Side-chain replacements in a nanobody modelled against a Clostridium HPt domain

The target was an HPt domain-containing protein from Clostridium.

Target sequence: MNITEKDLVVEVKEKYRDLVPIFLNARLSDVEKLEVAVEFSDFETVGLIGHSIHGAGGSYGFQFASKLGEELEAAAARENSTEIIAIINSLREYLASVKVTYID

Starting nanobody, numbered sequentially along the chain: QVQLQESGGGLVQAGGSLRLSCKASGIVANAFSMTWYRQAPGKERELVALITLGGVSNTVDSVKGRFTISRDNVQNTVYLEMNNLKPEDTAVYYCNARLAETGAEYWGQGTQVTVSS

All structures and outcomes described here were predicted by computation, and none was confirmed by experiment.

The first variant, N58L, ranked far worse than the starting design. The binder's Asn58, in CDR2, had rested against the target's Val36 and Phe40. Leucine might seem suited to that hydrophobic patch, but the variant could not be placed reliably on the target, so the contacts offered no explanation.

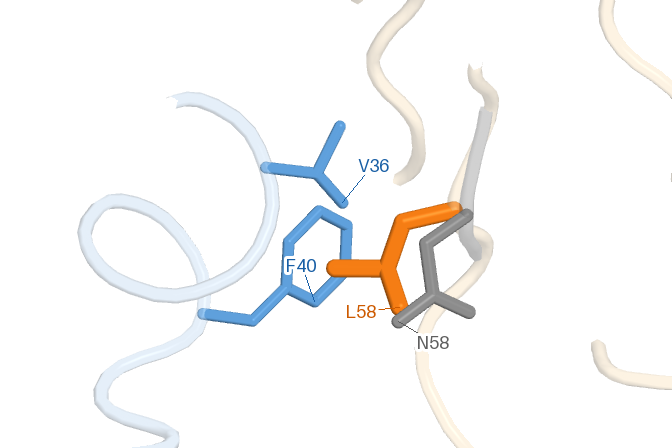
N58L is overlaid on the earlier pose near target Val36 and Phe40, with the old side chain gray, the new one orange and target residues blue. Throughout, dashed lines are the polar contacts of just the one model drawn; the text goes by what most predictions agree on, which may be fewer bonds.

Pairing F32Y in CDR1 with G54A in CDR2 was disfavored by the calculation. The binder's Phe32 had lain against target Glu32, Glu35 and Arg92, while its Gly54 made a backbone hydrogen bond to Glu32. Both replacements added bulk, but the resulting pose was too uncertain to implicate either.

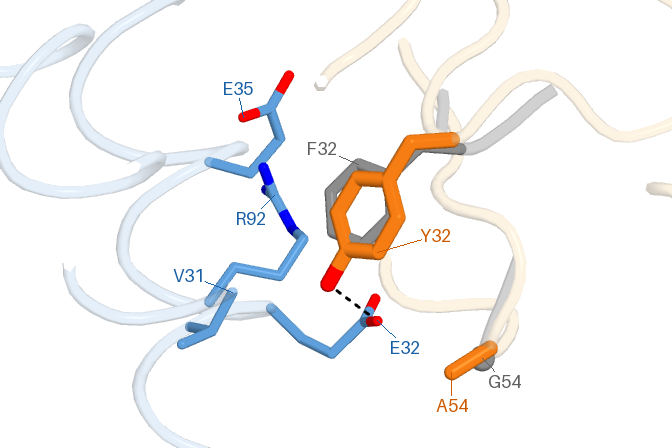
F32Y and G54A are shown with target Val31, Glu32, Glu35 and Arg92.

F32L together with R98L was predicted to be highly damaging. Besides losing the aromatic ring at position 32, the binder gave up Arg98 in CDR3, which had formed a salt bridge with target Glu35. Removing that charge may have contributed, although no dependable pose emerged.

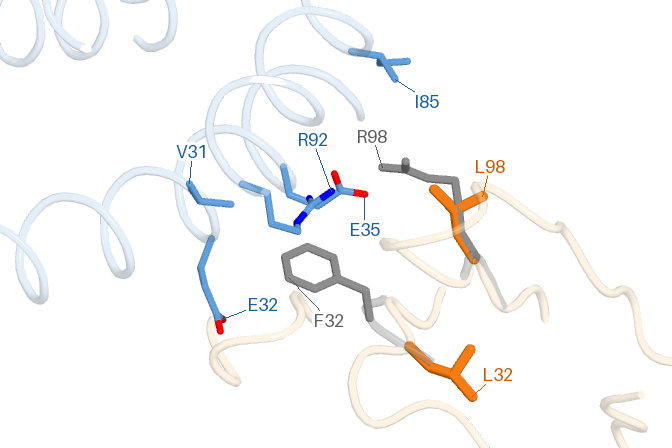
R98L and F32L are overlaid on the earlier pose beside target Val31, Glu32, Glu35, Ile85 and Arg92.

V56I was predicted to be tolerated, ranking about level with the starting design. The binder's Val56, in CDR2, touched target Glu32 and Val36, and the longer isoleucine also reached Lys33. The added contact brought no evident gain, and valine was kept.

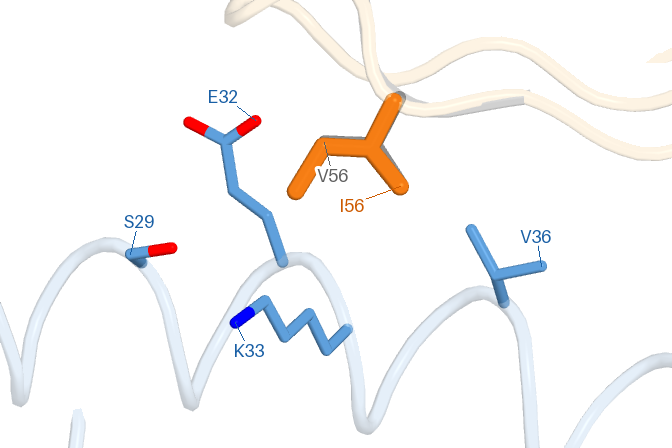
V56I is shown with target Ser29, Glu32, Lys33 and Val36.

The variant carrying F32K and G54H ranked better and became the incumbent. The binder's Lys32 only grazed target Glu35 and Arg92, where phenylalanine had made fuller contact. Its His54 kept the backbone hydrogen bond to target Glu32, added a side-chain hydrogen bond and lay against the same residue. A hydrogen-bond donor and a positive charge both plausibly suited this acidic surface, but their contributions were not separated.

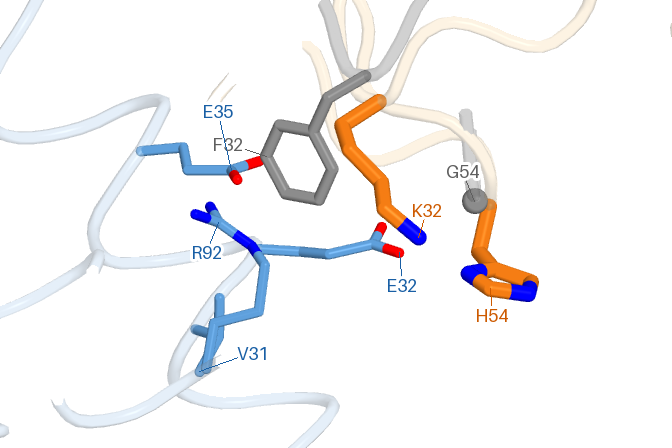
F32K and G54H are shown with target Val31, Glu32, Glu35 and Arg92.

Combining V56I with N58H was expected to reduce affinity sharply. In the incumbent, Val56 met target Glu32, Lys33 and Val36, and Asn58 met Phe40; the variant's placement was unresolved. Since V56I had been neutral earlier, the histidine was the likelier cause.

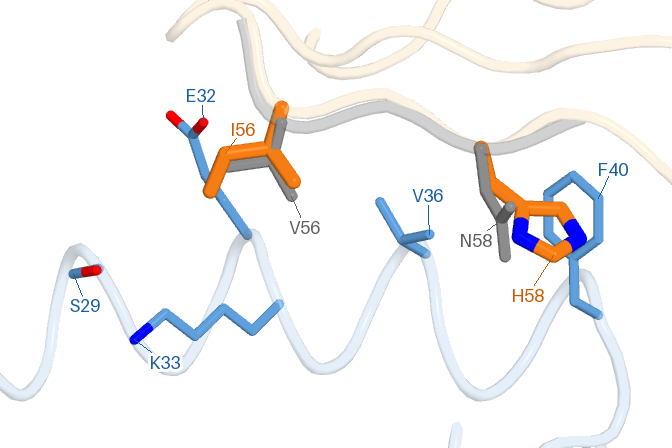
V56I and N58H are overlaid on the earlier pose near target Ser29, Glu32, Lys33, Val36 and Phe40.

The neighboring CDR2 replacements S57I and N58S ranked far worse than the incumbent. The binder's Ser57 had only brushed target Val36, whereas Asn58 leaned on Phe40. A shorter side chain at 58 might have lost that contact, but there was no trustworthy model in which to check.

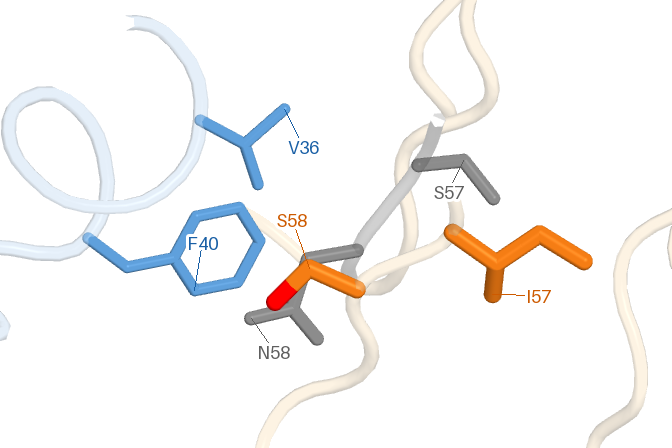
N58S and S57I are shown with target Val36 and Phe40.

S33F with the reversion H54G was expected to hurt. The binder's Ser33, in CDR1, had no stable contact in the incumbent, and phenylalanine there reached target Glu35 and Glu39. Gly54 retained only the backbone hydrogen bond to target Glu32. The decline could have reflected the lost histidine contacts, a nonpolar ring set against carboxylates, or both.

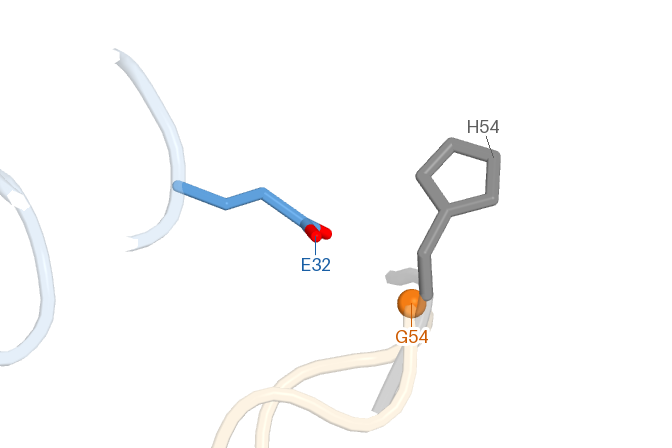
H54G is shown with target Glu32.

The calculation strongly disfavored K32F combined with S33E, and gave no credible pose. The binder's Lys32 had made only light contact with target Glu35 and Arg92, and its Ser33 none consistently. Together the replacements made CDR1 more negative beside an acidic helix, so repulsion was a reasonable inference.

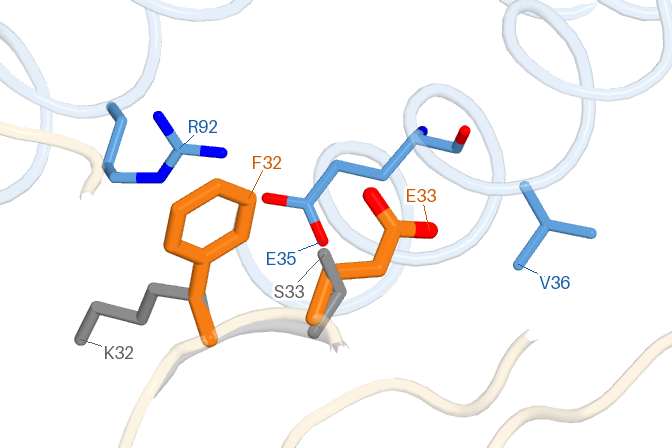
K32F and S33E are overlaid on the earlier pose near target Glu35, Val36 and Arg92.

L50I was predicted to be advantageous and was carried forward. In the incumbent, Leu50 of CDR2 lay against target Glu39 and Phe40; isoleucine kept these contacts and also engaged Val36. Because the replacement was made alone, the gain belonged to it, probably because branching nearer the backbone fitted the hydrophobic patch more closely.

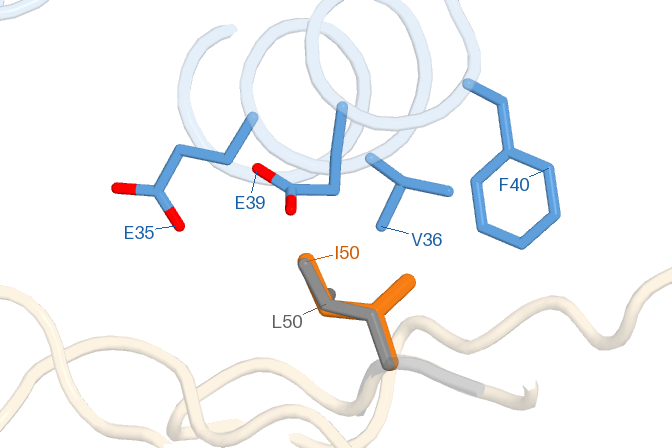
L50I is shown with target Glu35, Val36, Glu39 and Phe40.

Introducing T52Y and A100E was expected to hurt considerably. Thr52 in CDR2 had hydrogen-bonded to target Glu32, while Ala100 in CDR3 touched target Arg92 and made a backbone hydrogen bond to Asn89. Larger side chains may have crowded these close contacts, though the binder's position became too doubtful to tell.

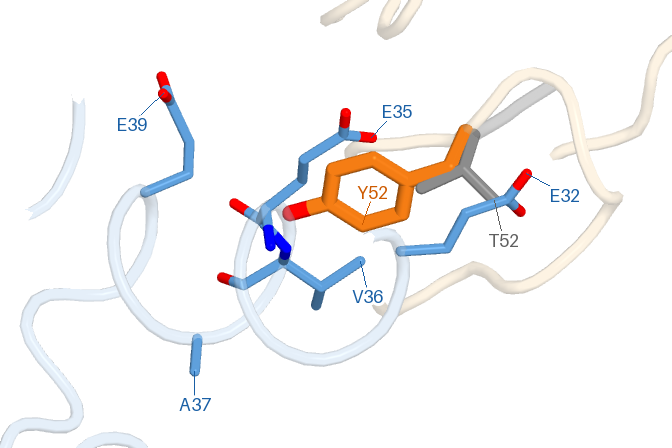
T52Y is overlaid on the earlier pose near target Glu32, Glu35, Val36, Ala37 and Glu39.

A variant joining S33F to L53S in CDR2 ranked far worse. The binder's Ser33 and Leu53 had only skimmed target Glu35 and Glu32, respectively, and no reliable complex was obtained afterwards. Such faint contacts did not explain the decline, although Phe33 had also appeared in an earlier disfavored variant.

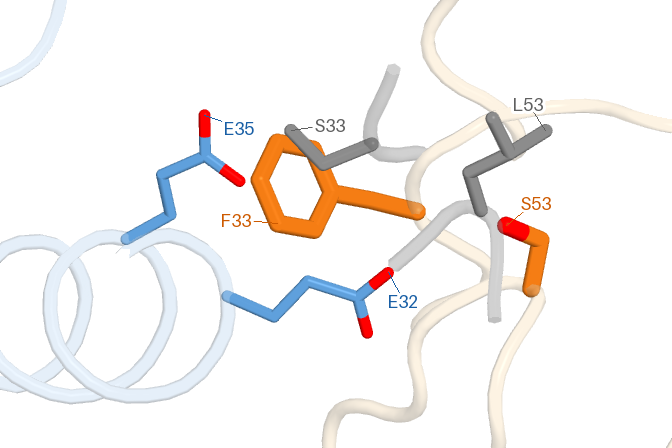
S33F and L53S are shown with target Glu32 and Glu35.

H54K with V56K was predicted to be severely damaging and left the pose undetermined. The binder lost the histidine that hydrogen-bonded to target Glu32, as well as the valine lying against Glu32, Lys33 and Val36. Lysine at 56 would have put a charge beside both a like charge and a nonpolar side chain, which may have outweighed any attraction to the glutamate.

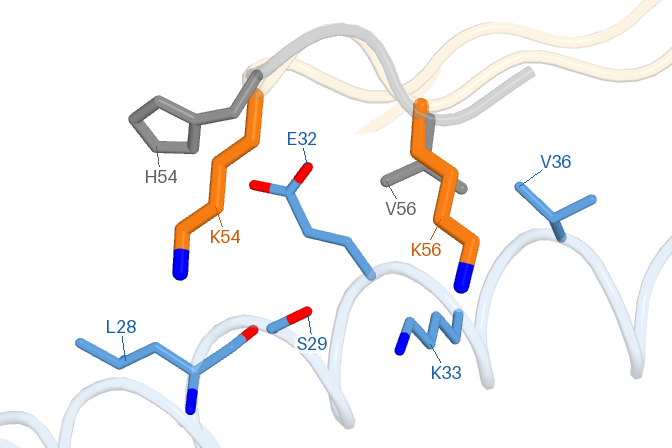
V56K and H54K are overlaid on the earlier pose near target Leu28, Ser29, Glu32, Lys33 and Val36.

S57N left the ranking essentially unchanged and was not retained. Serine and asparagine alike made only glancing contact with target Val36, suggesting that this binder position was peripheral.

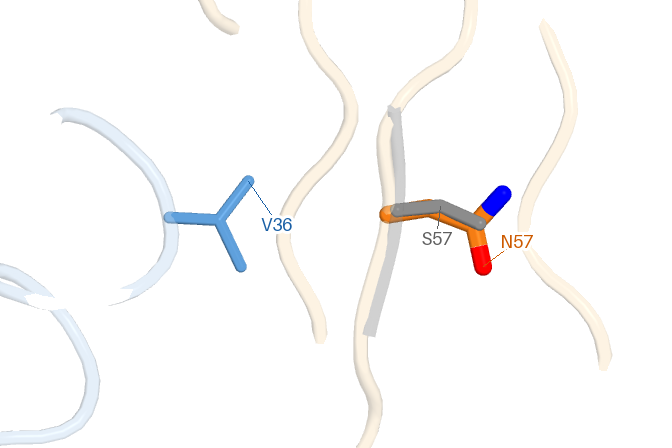
S57N is shown with target Val36.

The calculation favored V56L combined with N58R, and this variant became the incumbent. The binder's Leu56 preserved the contacts with target Glu32, Lys33 and Val36. Its Arg58 still lay against Val36 and Phe40, but also formed a salt bridge with Asp42 in a target loop. Elsewhere, the binder's Ser33 regained a hydrogen bond to target Glu35 that had been present at the start. Arginine's length and charge could explain why it fared better than leucine, histidine or serine at 58, although it was never tested without V56L.

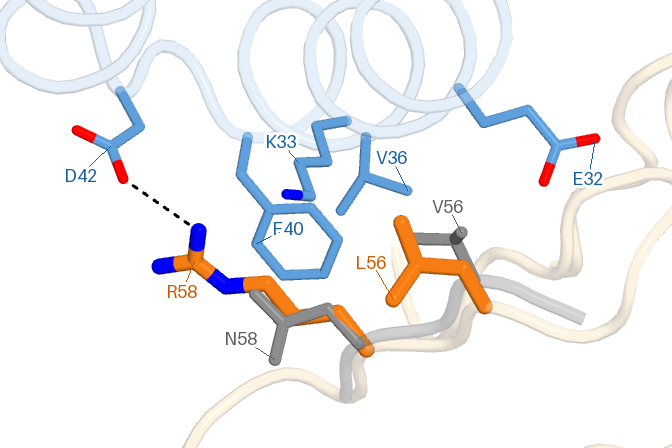
V56L and N58R are shown with target Glu32, Lys33, Val36, Phe40 and Asp42.

S33R was expected to reduce affinity greatly. The binder's Arg33 formed a salt bridge with target Glu39, but the serine's hydrogen bond to Glu35 disappeared, as did the contact between binder Lys32 and target Arg92. Considered with the phenylalanine and glutamate variants, this suggested that position 33 accommodated large side chains poorly, whatever their charge.

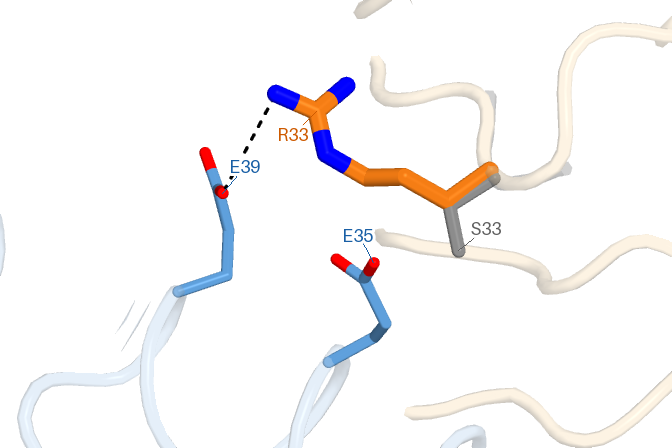
S33R is shown with target Glu35 and Glu39.

The best design overall therefore carried F32K, L50I, G54H, V56L and N58R. It ranked far better than the starting nanobody, and its interface was predicted with confidence.

Final sequence: QVQLQESGGGLVQAGGSLRLSCKASGIVANAKSMTWYRQAPGKERELVAIITLHGLSRTVDSVKGRFTISRDNVQNTVYLEMNNLKPEDTAVYYCNARLAETGAEYWGQGTQVTVSS

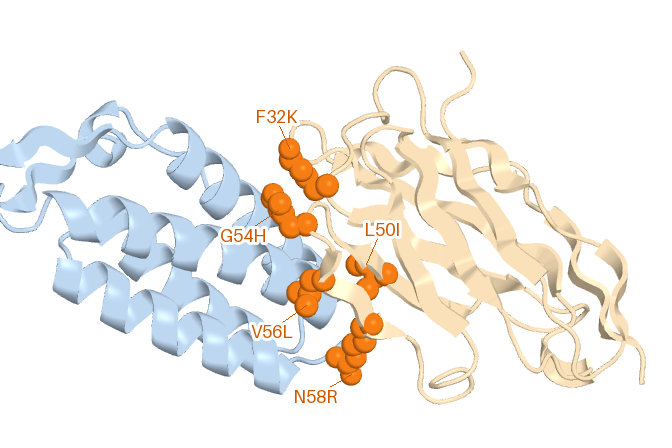
The final complex is shown with the target pale blue, the binder pale orange and the side chains that differ from the start as orange spheres.

Taken together, the predictions favored a binder that covered the target's helical Val36 and Phe40 with nonpolar groups and offered hydrogen-bond donors to the surrounding acids. The nonpolar cover came from Ile50 and Leu56 in CDR2 and framework Leu47 and Val60, with isoleucine preferred to leucine at 50 and several aliphatic residues acceptable at 56. The binder's Thr52 and His54 hydrogen-bonded to target Glu32, its Ser33 to Glu35, and its framework Tyr37 to Glu39, which Thr35 also touched. At 58, the favored design had a long, positive side chain that crossed the hydrophobic patch to reach target Asp42. The binder's Lys32 and Ala100 met target Arg92 at the other edge.

The calculations argued against arginine at binder position 33 and leucine at 58, each of which was damaging alone. Less directly, since the evidence came from paired replacements, they discouraged other large or acidic residues at 33, histidine or serine at 58, added bulk at 52 and 100, and lysines at 54 and 56. Although the target surface was acidic, positive charge was not favored indiscriminately: the best design gained its salt bridge while keeping the neighboring contacts intact.